Designing an antibody against a DUF448 domain-containing protein

A lysine projects from a helix of this target, a DUF448 domain-containing protein from an Actinomycetes bacterium, offering a hydrocarbon stem for packing and a charged tip for polar partners. The binder is an antibody Fv. All structures and binding effects here are model predictions, and experiments might show otherwise.

Target sequence: MKAVRTCIGCRSRDERDLLTRVVLAGNTVVVDSSATAPGRGAWVHPTTDCVKNAISRGGLSRSFRRSGPFDSGGLLAHITTEKVEG

Starting binder: VH: QVQLQQSGPRLVRPSQTLSLTCAISGDSITNEDVYWSWIRQSPSRGLEWLGRTFYFQIWFNDYAVSVKSRITVNPDTSRNQFTLQLNSVTPEDTALYYCARMKEAISLPPSSYFDYWGQGTLVTVSS VL: QSALTQPASVSGSPGQSITISCTGTSSEIGKGNNVNWYQQHPDKAPKVLLYEVSKRPSGVSSRFSGSKSGNTASLTISGLQAEDQADYHCSSYASRGTWVFGGGTKLTVL

The predicted pose of the binder on its target:
């Protein structure tokens, strides 16, 4: 059985391996590439739509149970790097 | 009232670069609630989404797999416009090209649709 | 990514109802809500009729309705009128920031 998580951007369930885990360090959203960082985590498809929606439509606040604003620069940069293909 | 005005050459030779410009009035290219896209239409393939650029804290691009090795969509904030460049064209790239704005609808899950379109530019790729 | 499948043409008489289908994958149609319909008259750009399967933007007649079942979305036009003669395109979110369109359906009003 494959582990399944809900994407905080689109609210769809998907295999954990297709999602990116993020954690909060202070108010900074940090990408947890190994999915091993301690603390409350959230999961998002590594796509521009899902990341934008997670930030702009309250997905981060709901998942971390904190009001924003959050520093999401690292997450935004991560998906830009992930879309660069050789 | 949002209007998208297209410009650019209508005849392009094979192996050259197709370049089109879409000028925006009534909205800003940095509007974080919309996306700026190129779509083409041909009898053999119908409507085909090619790619987009958009601003959300930083600039993003997304491209259709079929063209992603040849396409670039660039914003020009100083002129409030965006461009299409499609490299190494062949006669199969002959089509009616549209620029379009994609608006996000407020919904769960989120959805979007193309609410404003340019007038269209028929580009012929021929010797 | 895959193209959505639409019938090439449909026809109907004024006052009748017609339905245009749009079939895709589970991720495109079955599980997704991002199915849109566009009307295109000759020599004009497409115009949105429906978004999110069944929602109408302001100014679109309630004669246009949408639904989906399984991997097939449907556009229904009731009370068919001559001005409804046009091409109709469906679209959906394909994944990873990309969209696909159906091949288009030419509606002829007899």
């Amino acid at each position: 059985m494959k582990a399944v998580r809900t994407c905080i951007g689109c609210r769809s369930r998907d295999e954990r391996d297709l999602l990116t885990r993020v954690v909060l360090a202070g108010n900074t959203v940090v990408v947890d590439s190994s999915a091993t960082a301690p603390g409350r985590g959230a999961w998002v498809h590594p796509t521009t739509d899902c990341v934008k929606n997670a930030i702009s439509r309250g997905g981060l606040s709901r998942s971390f149970r904190r009001s924003g604003p959050f520093d999401s620069g690292g997450l935004l940069a991560h998906i830009t790097t992930e879309k660069v293909e050789g | 009232q949002v209007q998208l005005q297209q410009s650019g050459p209508r005849l392009v030779r094979p192996s050259q670069t197709l370049s089109l410009t879409c000028a925006i009035s009534g909205d800003s290219i940095t509007n974080e609630d919309v996306y700026w896209s190129w779509i083409r239409q041909s009898p053999s393939r119908g409507l085909e989404w090619l790619g987009r650029t958009f601003y959300f804290q930083i600039w993003f691009n997304d491209y259709a797999v079929s063209v992603k090795s040849r396409i670039t969509v660039n914003p020009d904030t100083s002129r409030n416009q965006f461009t299409l460049q499609l490299n190494s064209v062949t006669p199969e790239d002959t089509a009616l090209y549209y620029c379009a704005r994609m608006k996000e609808a407020i919904s769960l899950p989120p959805s979007s649709y193309f609410d404003y379109w340019g007038q269209g530019t028929l580009v012929t790729v021929s010797s | 990514q895959s193209a959505l499948t639409q019938p090439a043409s449909v026809s109907g008489s004024p006052g009748q109802s017609i339905t245009i289908s749009c079939t895709g994958t589970s991720s495109e149609i079955g599980k997704g809500n991002n199915v849109n319909w566009y009307q295109q008259h000759p020599d004009k750009a497409p115009k949105v009729l429906l978004y999110e399967v069944s929602k109408r933007p302001s100014g679109v007649s309630s004669r246009f309705s949408g639904s989906k079942s399984g991997n097939t979305a449907s556009l229904t036009i009731s009370g068919l009128q001559a001005e409804d003669q046009a091409d109709y395109h469906c679209s959906s979110y394909a994944s990873r920031g990309t969209w696909v369109f159906g091949g288009g359906t030419k509606l002829t009003v007899l």

H: and L: mark the binder's heavy and light chains, and unprefixed residues are the target's. Numbering runs sequentially along each chain. That lysine, Lys52, meets CDR-H1 and CDR-H2, while CDR-H3 reaches Arg57 and CDR-L3 meets Asp49. Each variant is built on and compared with the parent, the best design so far.

Problem: H:Phe56 rests against Lys52, Ile55, Ser56 and Leu76, while H:Asn61 grazes Lys83 and H:Ile106 grazes Arg57. What is the binding verdict on H:phenylalanine 56 to lysine, H:asparagine 61 to proline and H:isoleucine 106 to tryptophan?

Solution: Unfavorable, with far weaker predicted binding. No reliable pose emerges, and the substitutions cannot be judged separately.

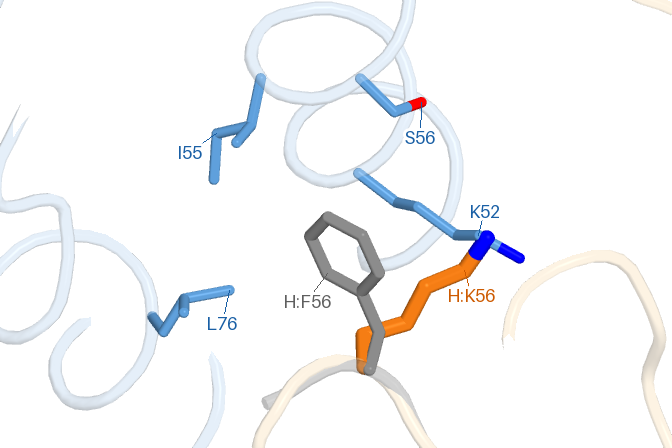
H:phenylalanine 56 to lysine, laid onto the parent's pose, with the old side chain gray, the new one orange, and target residues Lys52, Ile55, Ser56 and Leu76 blue. Throughout, dashed lines are the polar contacts of just the one model drawn; some don't hold up in repeat predictions, and the text doesn't count them.

Problem: What is the effect of changing only that ring, H:phenylalanine 56 to glutamine?

Solution: Strongly negative in the prediction, again without a dependable pose. A flexible, polar amide probably cannot replace a ring against Ile55 and Leu76.

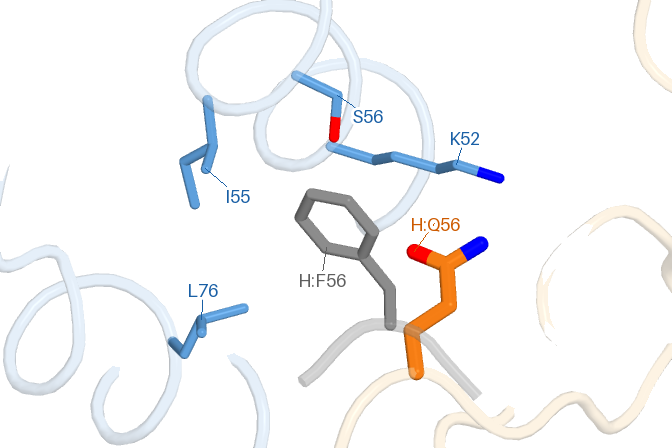
H:phenylalanine 56 to glutamine, beside Lys52, Ile55, Ser56 and Leu76.

Problem: H:Ile106 only brushes Arg57. What would you anticipate from H:isoleucine 106 to proline?

Solution: A predicted improvement, making this the parent. Proline also just brushes Arg57, so contacts do not explain the gain, though it may stiffen the loop.

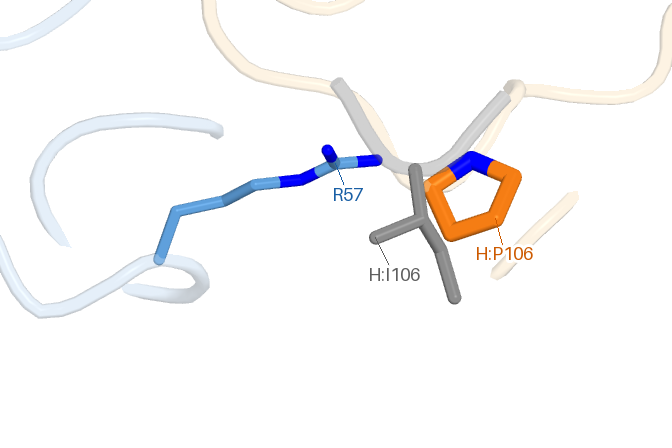
H:isoleucine 106 to proline, near Arg57.

Problem: H:Phe54 lies against Thr48, and L:Arg96 has no lasting target contact. What is the verdict on H:phenylalanine 54 to tyrosine with L:arginine 96 to glutamine?

Solution: Unfavorable, with much weaker computed binding and no trustworthy pose. The added hydroxyl may fit poorly, but either substitution could be responsible.

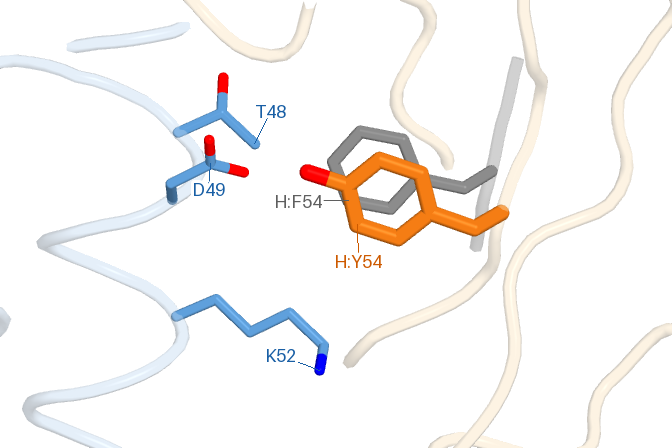
H:phenylalanine 54 to tyrosine, with Thr48, Asp49 and Lys52.

Problem: H:Pro109 skims Cys10, and L:Ser95 has no regular target partner. What is the effect of H:proline 109 to arginine with L:serine 95 to isoleucine?

Solution: Positive in the model, and both carry forward. H:Arg109 packs against Cys10, H:Pro110 trades Arg57 for Cys10 and Asp49, and L:Tyr93 gains packing against Asp49. L:Ile95 remains unengaged, so a resettled CDR-H3 is a plausible cause.

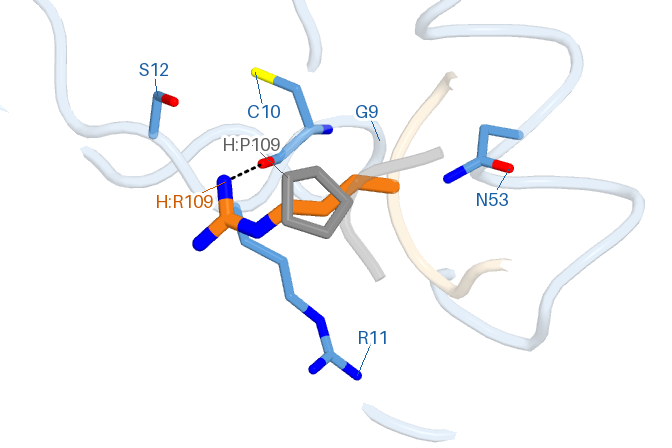
H:proline 109 to arginine, near Cys10, Arg11 and Asn53.

Problem: H:Phe56 spans Lys52, Ile55, Ser56 and Leu76, and the backbones of H:Asn61 and H:Ser107 hydrogen-bond to Lys83 and Arg57, respectively. What would you expect from H:phenylalanine 56 to tyrosine, H:asparagine 61 to isoleucine and H:serine 107 to alanine?

Solution: A steep predicted decline. H:Ala107 keeps its backbone bond, but H:Tyr56 loses Leu76 and H:Ile61 loses Lys83. Either loss may matter.

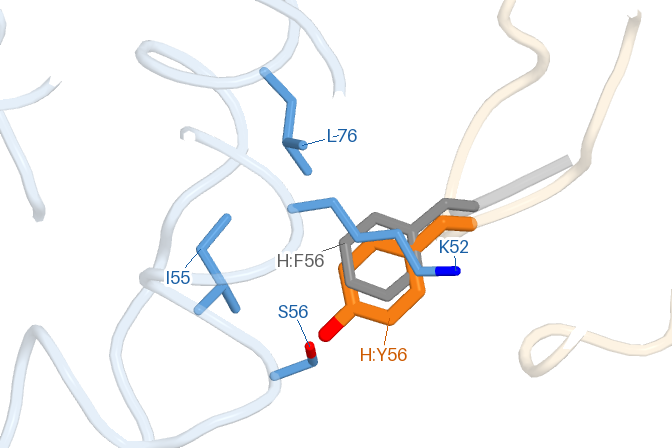
H:phenylalanine 56 to tyrosine, beside Lys52, Ile55, Ser56 and Leu76.

Problem: H:Glu104 forms salt bridges with Lys52 and Arg57, and H:Pro106 hardly reaches Arg57. What is the verdict on H:glutamate 104 to aspartate with H:proline 106 to lysine?

Solution: Favorable, with stronger predicted binding, and both are kept. H:Asp104 pairs only with Lys52, and H:Lys106 lies along Arg57, which loses its bond to the H:Ala105 backbone. The shorter acid may suit Lys52, or the new lysine's stem may add useful packing.

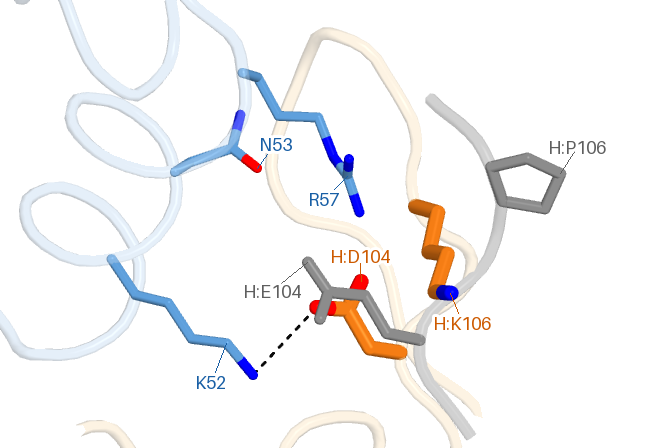
H:glutamate 104 to aspartate and H:proline 106 to lysine, with Lys52, Asn53 and Arg57.

Problem: H:Ile58 touches Leu76, H:Asp104 pairs with Lys52, and H:Leu108 meets Arg11 while its backbone bonds to Asn53. What is the effect of H:isoleucine 58 to tyrosine, H:aspartate 104 to glutamate and H:leucine 108 to tryptophan?

Solution: Sharply negative, as modelled. H:Glu104 and H:Trp108 preserve their contacts, but H:Tyr58 leaves Leu76. Lost hydrophobic packing is a possible cause, though it is not isolated.

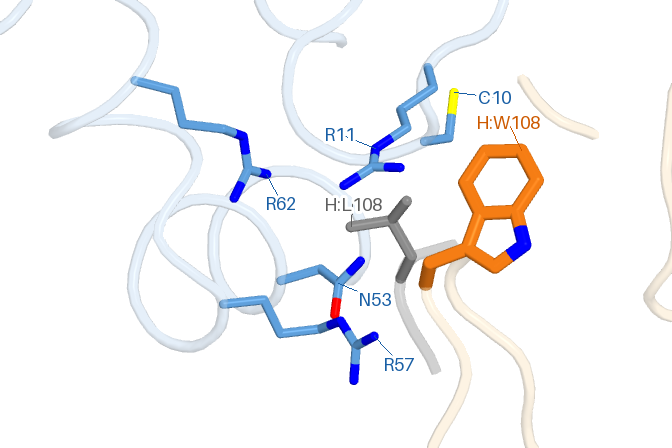
H:leucine 108 to tryptophan, near Arg11, Asn53 and Arg57.

Problem: The H:Glu32 backbone and H:Asp104 side chain hold Lys52, while H:Pro110 sits against Cys10, Asp49 and Asn53. What would you anticipate from H:glutamate 32 to lysine, H:aspartate 104 to glutamate and H:proline 110 to histidine?

Solution: A large computed decline. H:Lys32 keeps the backbone bond, H:Glu104 switches to Arg57, and H:His110 adds Cys50 and a hydrogen bond to Asn53. However, H:Leu108 and H:Arg109 lose their bonds to Asn53 and Cys10. Loop rearrangement or positive charge near Lys52 may outweigh the additions.

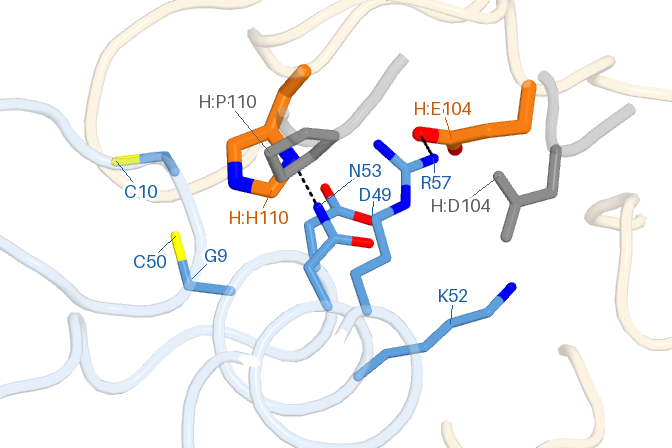
H:proline 110 to histidine and H:aspartate 104 to glutamate, with Cys10, Asp49, Lys52, Asn53 and Arg57.

Problem: L:Tyr93 leans on Asp49 and hydrogen-bonds to it. What is the verdict on L:tyrosine 93 to arginine?

Solution: Indifferent, with no real change in predicted binding, so the parent stays. Packing persists and a salt bridge replaces the hydrogen bond, perhaps an even trade because pairing charges means stripping water from them.

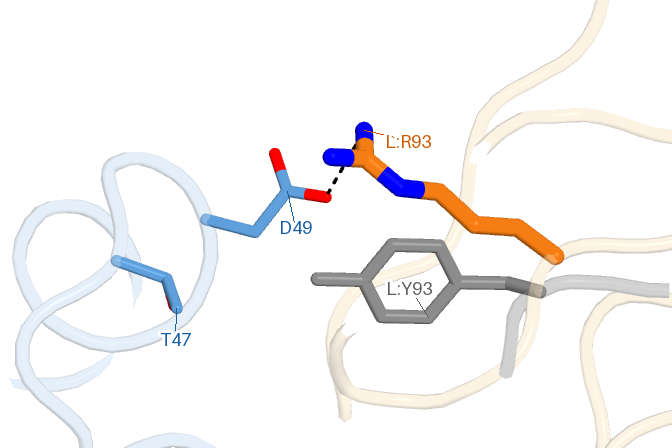
L:tyrosine 93 to arginine, beside Thr47 and Asp49.

Problem: H:Tyr35 both packs against and hydrogen-bonds to Lys52, and H:Leu108 contacts Arg11 and Asn53. What is the effect of H:tyrosine 35 to isoleucine with H:leucine 108 to tyrosine?

Solution: Strongly negative in the model. H:Tyr108 retains those contacts, whereas H:Ile35 gives up Lys52 and merely grazes Asp49. Losing the ring and hydroxyl that held the lysine seems the likelier cause.

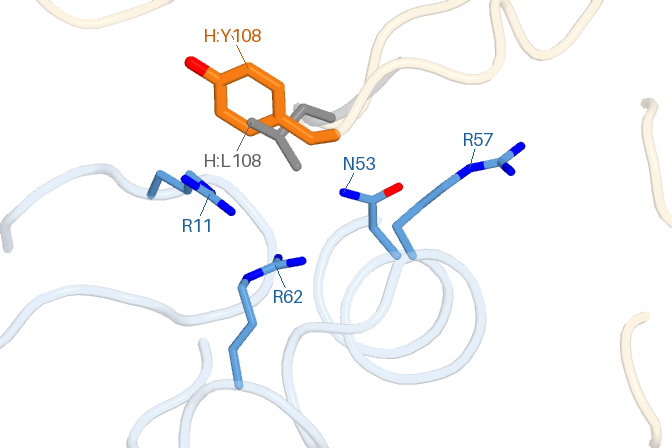
H:leucine 108 to tyrosine, near Arg11, Asn53, Arg57 and Arg62.

Problem: H:Phe60 covers Thr48, Leu76, Ile79 and Thr80, and L:Tyr93 bonds to Asp49. What would you expect from H:phenylalanine 60 to leucine with L:tyrosine 93 to phenylalanine?

Solution: Essentially no predicted change, and neither is kept. H:Leu60 reaches only Thr48 and Ile79, L:Phe93 touches Asp49 without the hydrogen bond, and H:Leu108 leaves Arg11. The lost contacts appear dispensable here.

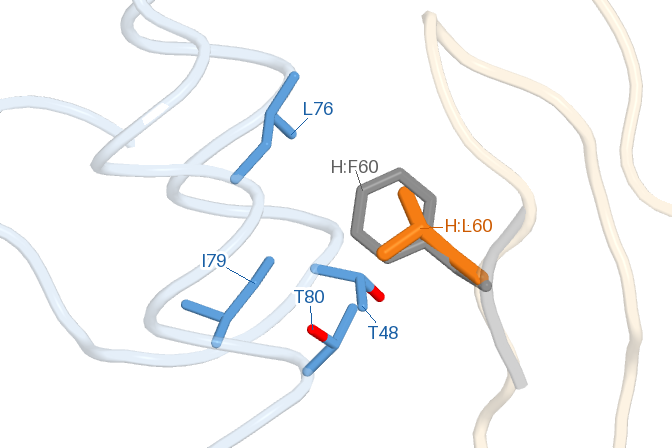
H:phenylalanine 60 to leucine, with Thr48, Leu76, Ile79 and Thr80.

Problem: On that same patch, what is the verdict on H:phenylalanine 60 to tyrosine alone?

Solution: Unfavorable, with far weaker modelled binding. The ring keeps its partners, but H:Gln57 and H:Ile58 lose Leu76. Making room for the hydroxyl may displace the neighboring stretch of loop.

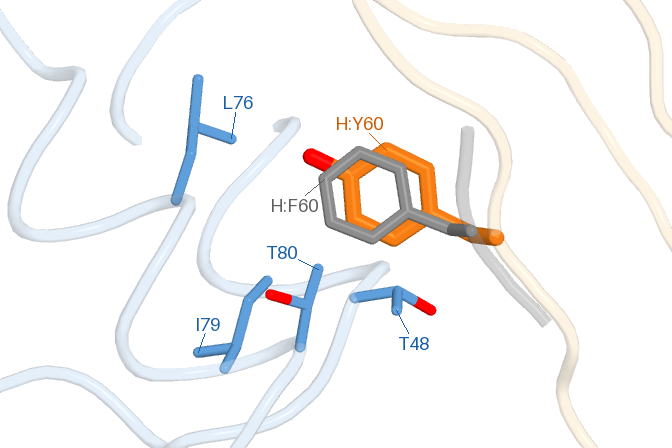
H:phenylalanine 60 to tyrosine, with Thr48, Leu76, Ile79 and Thr80.

Problem: H:Met102 and L:Thr98 make no consistent target contact, and L:Tyr93 holds Asp49. What is the effect of H:methionine 102 to glutamate, L:tyrosine 93 to arginine and L:threonine 98 to glycine?

Solution: Positive by prediction, giving a new parent. L:Arg93 forms a salt bridge with Asp49 and L:Ile95 reaches His45, while H:Lys106 and H:Leu108 stop packing against Arg57 and Arg11. The arginine alone is neutral, so H:Glu102 or L:Gly98, both still unengaged, may help indirectly or in combination with it.

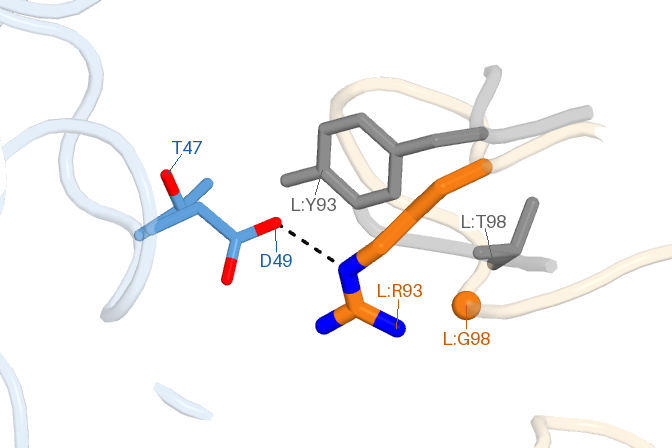
L:tyrosine 93 to arginine and L:threonine 98 to glycine, with Thr47 and Asp49.

Problem: H:Phe56 still lies across Lys52, Ile55, Ser56 and Leu76. What would you anticipate from H:phenylalanine 56 to isoleucine?

Solution: A large predicted decline. H:Ile56 reaches only Lys52, H:Ile58 loses Leu76, and H:Arg52 loses its bond to Thr48. H:Asn61 and H:Asp62 gain Lys83, but H:Asp62 also nears the like-charged Asp49. Hydrophobicity without the ring's breadth seems insufficient.

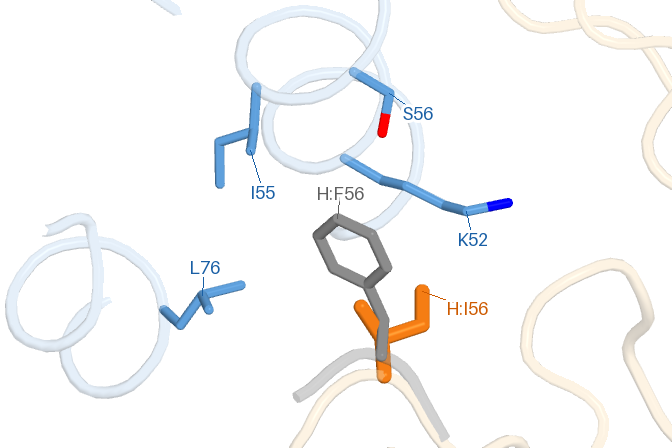
H:phenylalanine 56 to isoleucine, beside Lys52, Ile55, Ser56 and Leu76.

Problem: The backbones of H:Glu32 and H:Leu108 bond to Lys52 and Asn53, and H:Phe60 covers Thr48, Leu76, Ile79 and Thr80. What is the verdict on H:glutamate 32 to threonine, H:phenylalanine 60 to leucine and H:leucine 108 to isoleucine?

Solution: Indifferent, with similar computed binding, so the parent stands. The backbone bonds survive, as they need no particular side chain. H:Leu60 keeps only Thr48, a loss perhaps offset by H:Ile108 meeting Arg11.

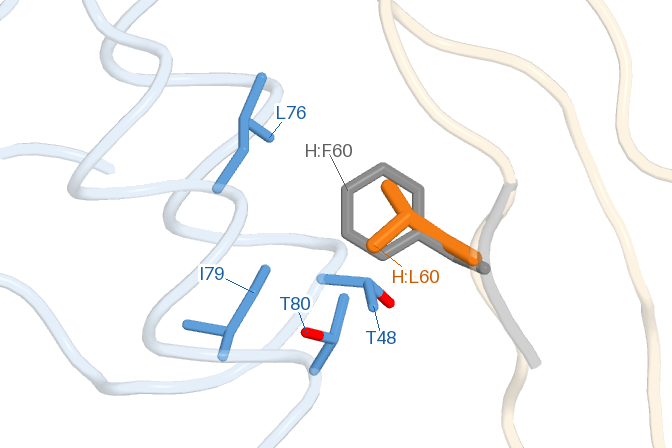
H:phenylalanine 60 to leucine, near Thr48, Leu76, Ile79 and Thr80.

Problem: H:Ile58 touches Leu76, and the H:Leu108 backbone holds Asn53. What is the effect of H:isoleucine 58 to methionine with H:leucine 108 to asparagine?

Solution: Neutral in the prediction, and neither carries forward. H:Met58 retains Leu76. H:Asn108 keeps Asn53 and adds packing and a backbone bond with Arg11, but H:Arg109 loses Arg11, possibly cancelling the gain.

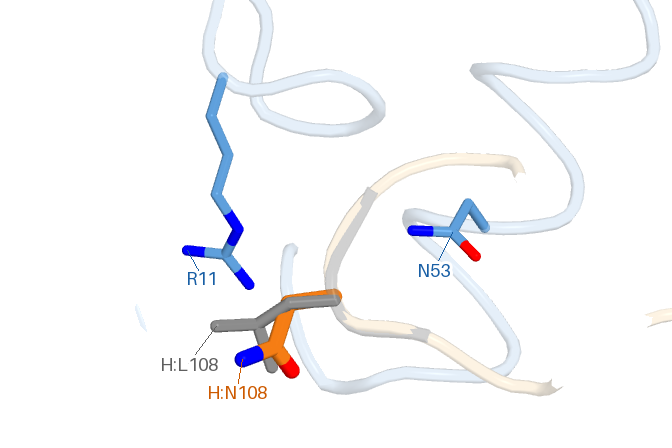
H:leucine 108 to asparagine, beside Arg11 and Asn53.

The best design overall is this last parent, predicted to bind far better than the start. It carries H:Glu102, H:Asp104, H:Lys106, H:Arg109, L:Arg93, L:Ile95 and L:Gly98.

Final binder: VH: QVQLQQSGPRLVRPSQTLSLTCAISGDSITNEDVYWSWIRQSPSRGLEWLGRTFYFQIWFNDYAVSVKSRITVNPDTSRNQFTLQLNSVTPEDTALYYCAREKDAKSLRPSSYFDYWGQGTLVTVSS VL: QSALTQPASVSGSPGQSITISCTGTSSEIGKGNNVNWYQQHPDKAPKVLLYEVSKRPSGVSSRFSGSKSGNTASLTISGLQAEDQADYHCSSRAIRGGWVFGGGTKLTVL

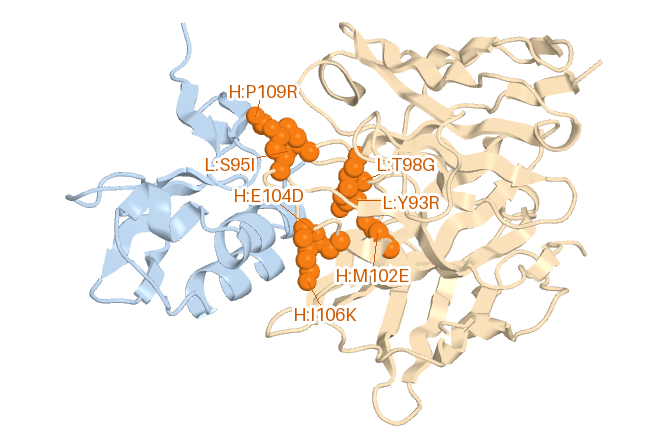
The final complex, with the target pale blue, the binder pale orange and side chains that differ from the start as orange spheres.

Against this target, the predictions favor a closely fitted hydrophobic CDR-H2. The clearest preference is H:Phe56, where glutamine and isoleucine each cost heavily. H:58 appears to accept isoleucine or methionine against Leu76, and H:60 phenylalanine or leucine. Tyrosine is best avoided at H:60, and is suspect at H:54, H:56 and H:58, where it appears only alongside other substitutions.

Around that patch, the models favor H:Tyr35 and a short acid, H:Asp104, on Lys52. Thr48 takes hydrogen bonds from H:Arg52 and H:Asp62, and Asp49 pairs with H:Arg52 and L:Arg93, although an aromatic ring also seems to serve at L:93. H:Arg109 and H:Pro110 cover the Cys10 loop, while L:Ile95 and L:Arg96 reach His45 and Pro46. Positions H:106 to H:108 hold Arg57 and Asn53 through their backbone, so preserving the loop's shape there probably matters more than adding side-chain contacts.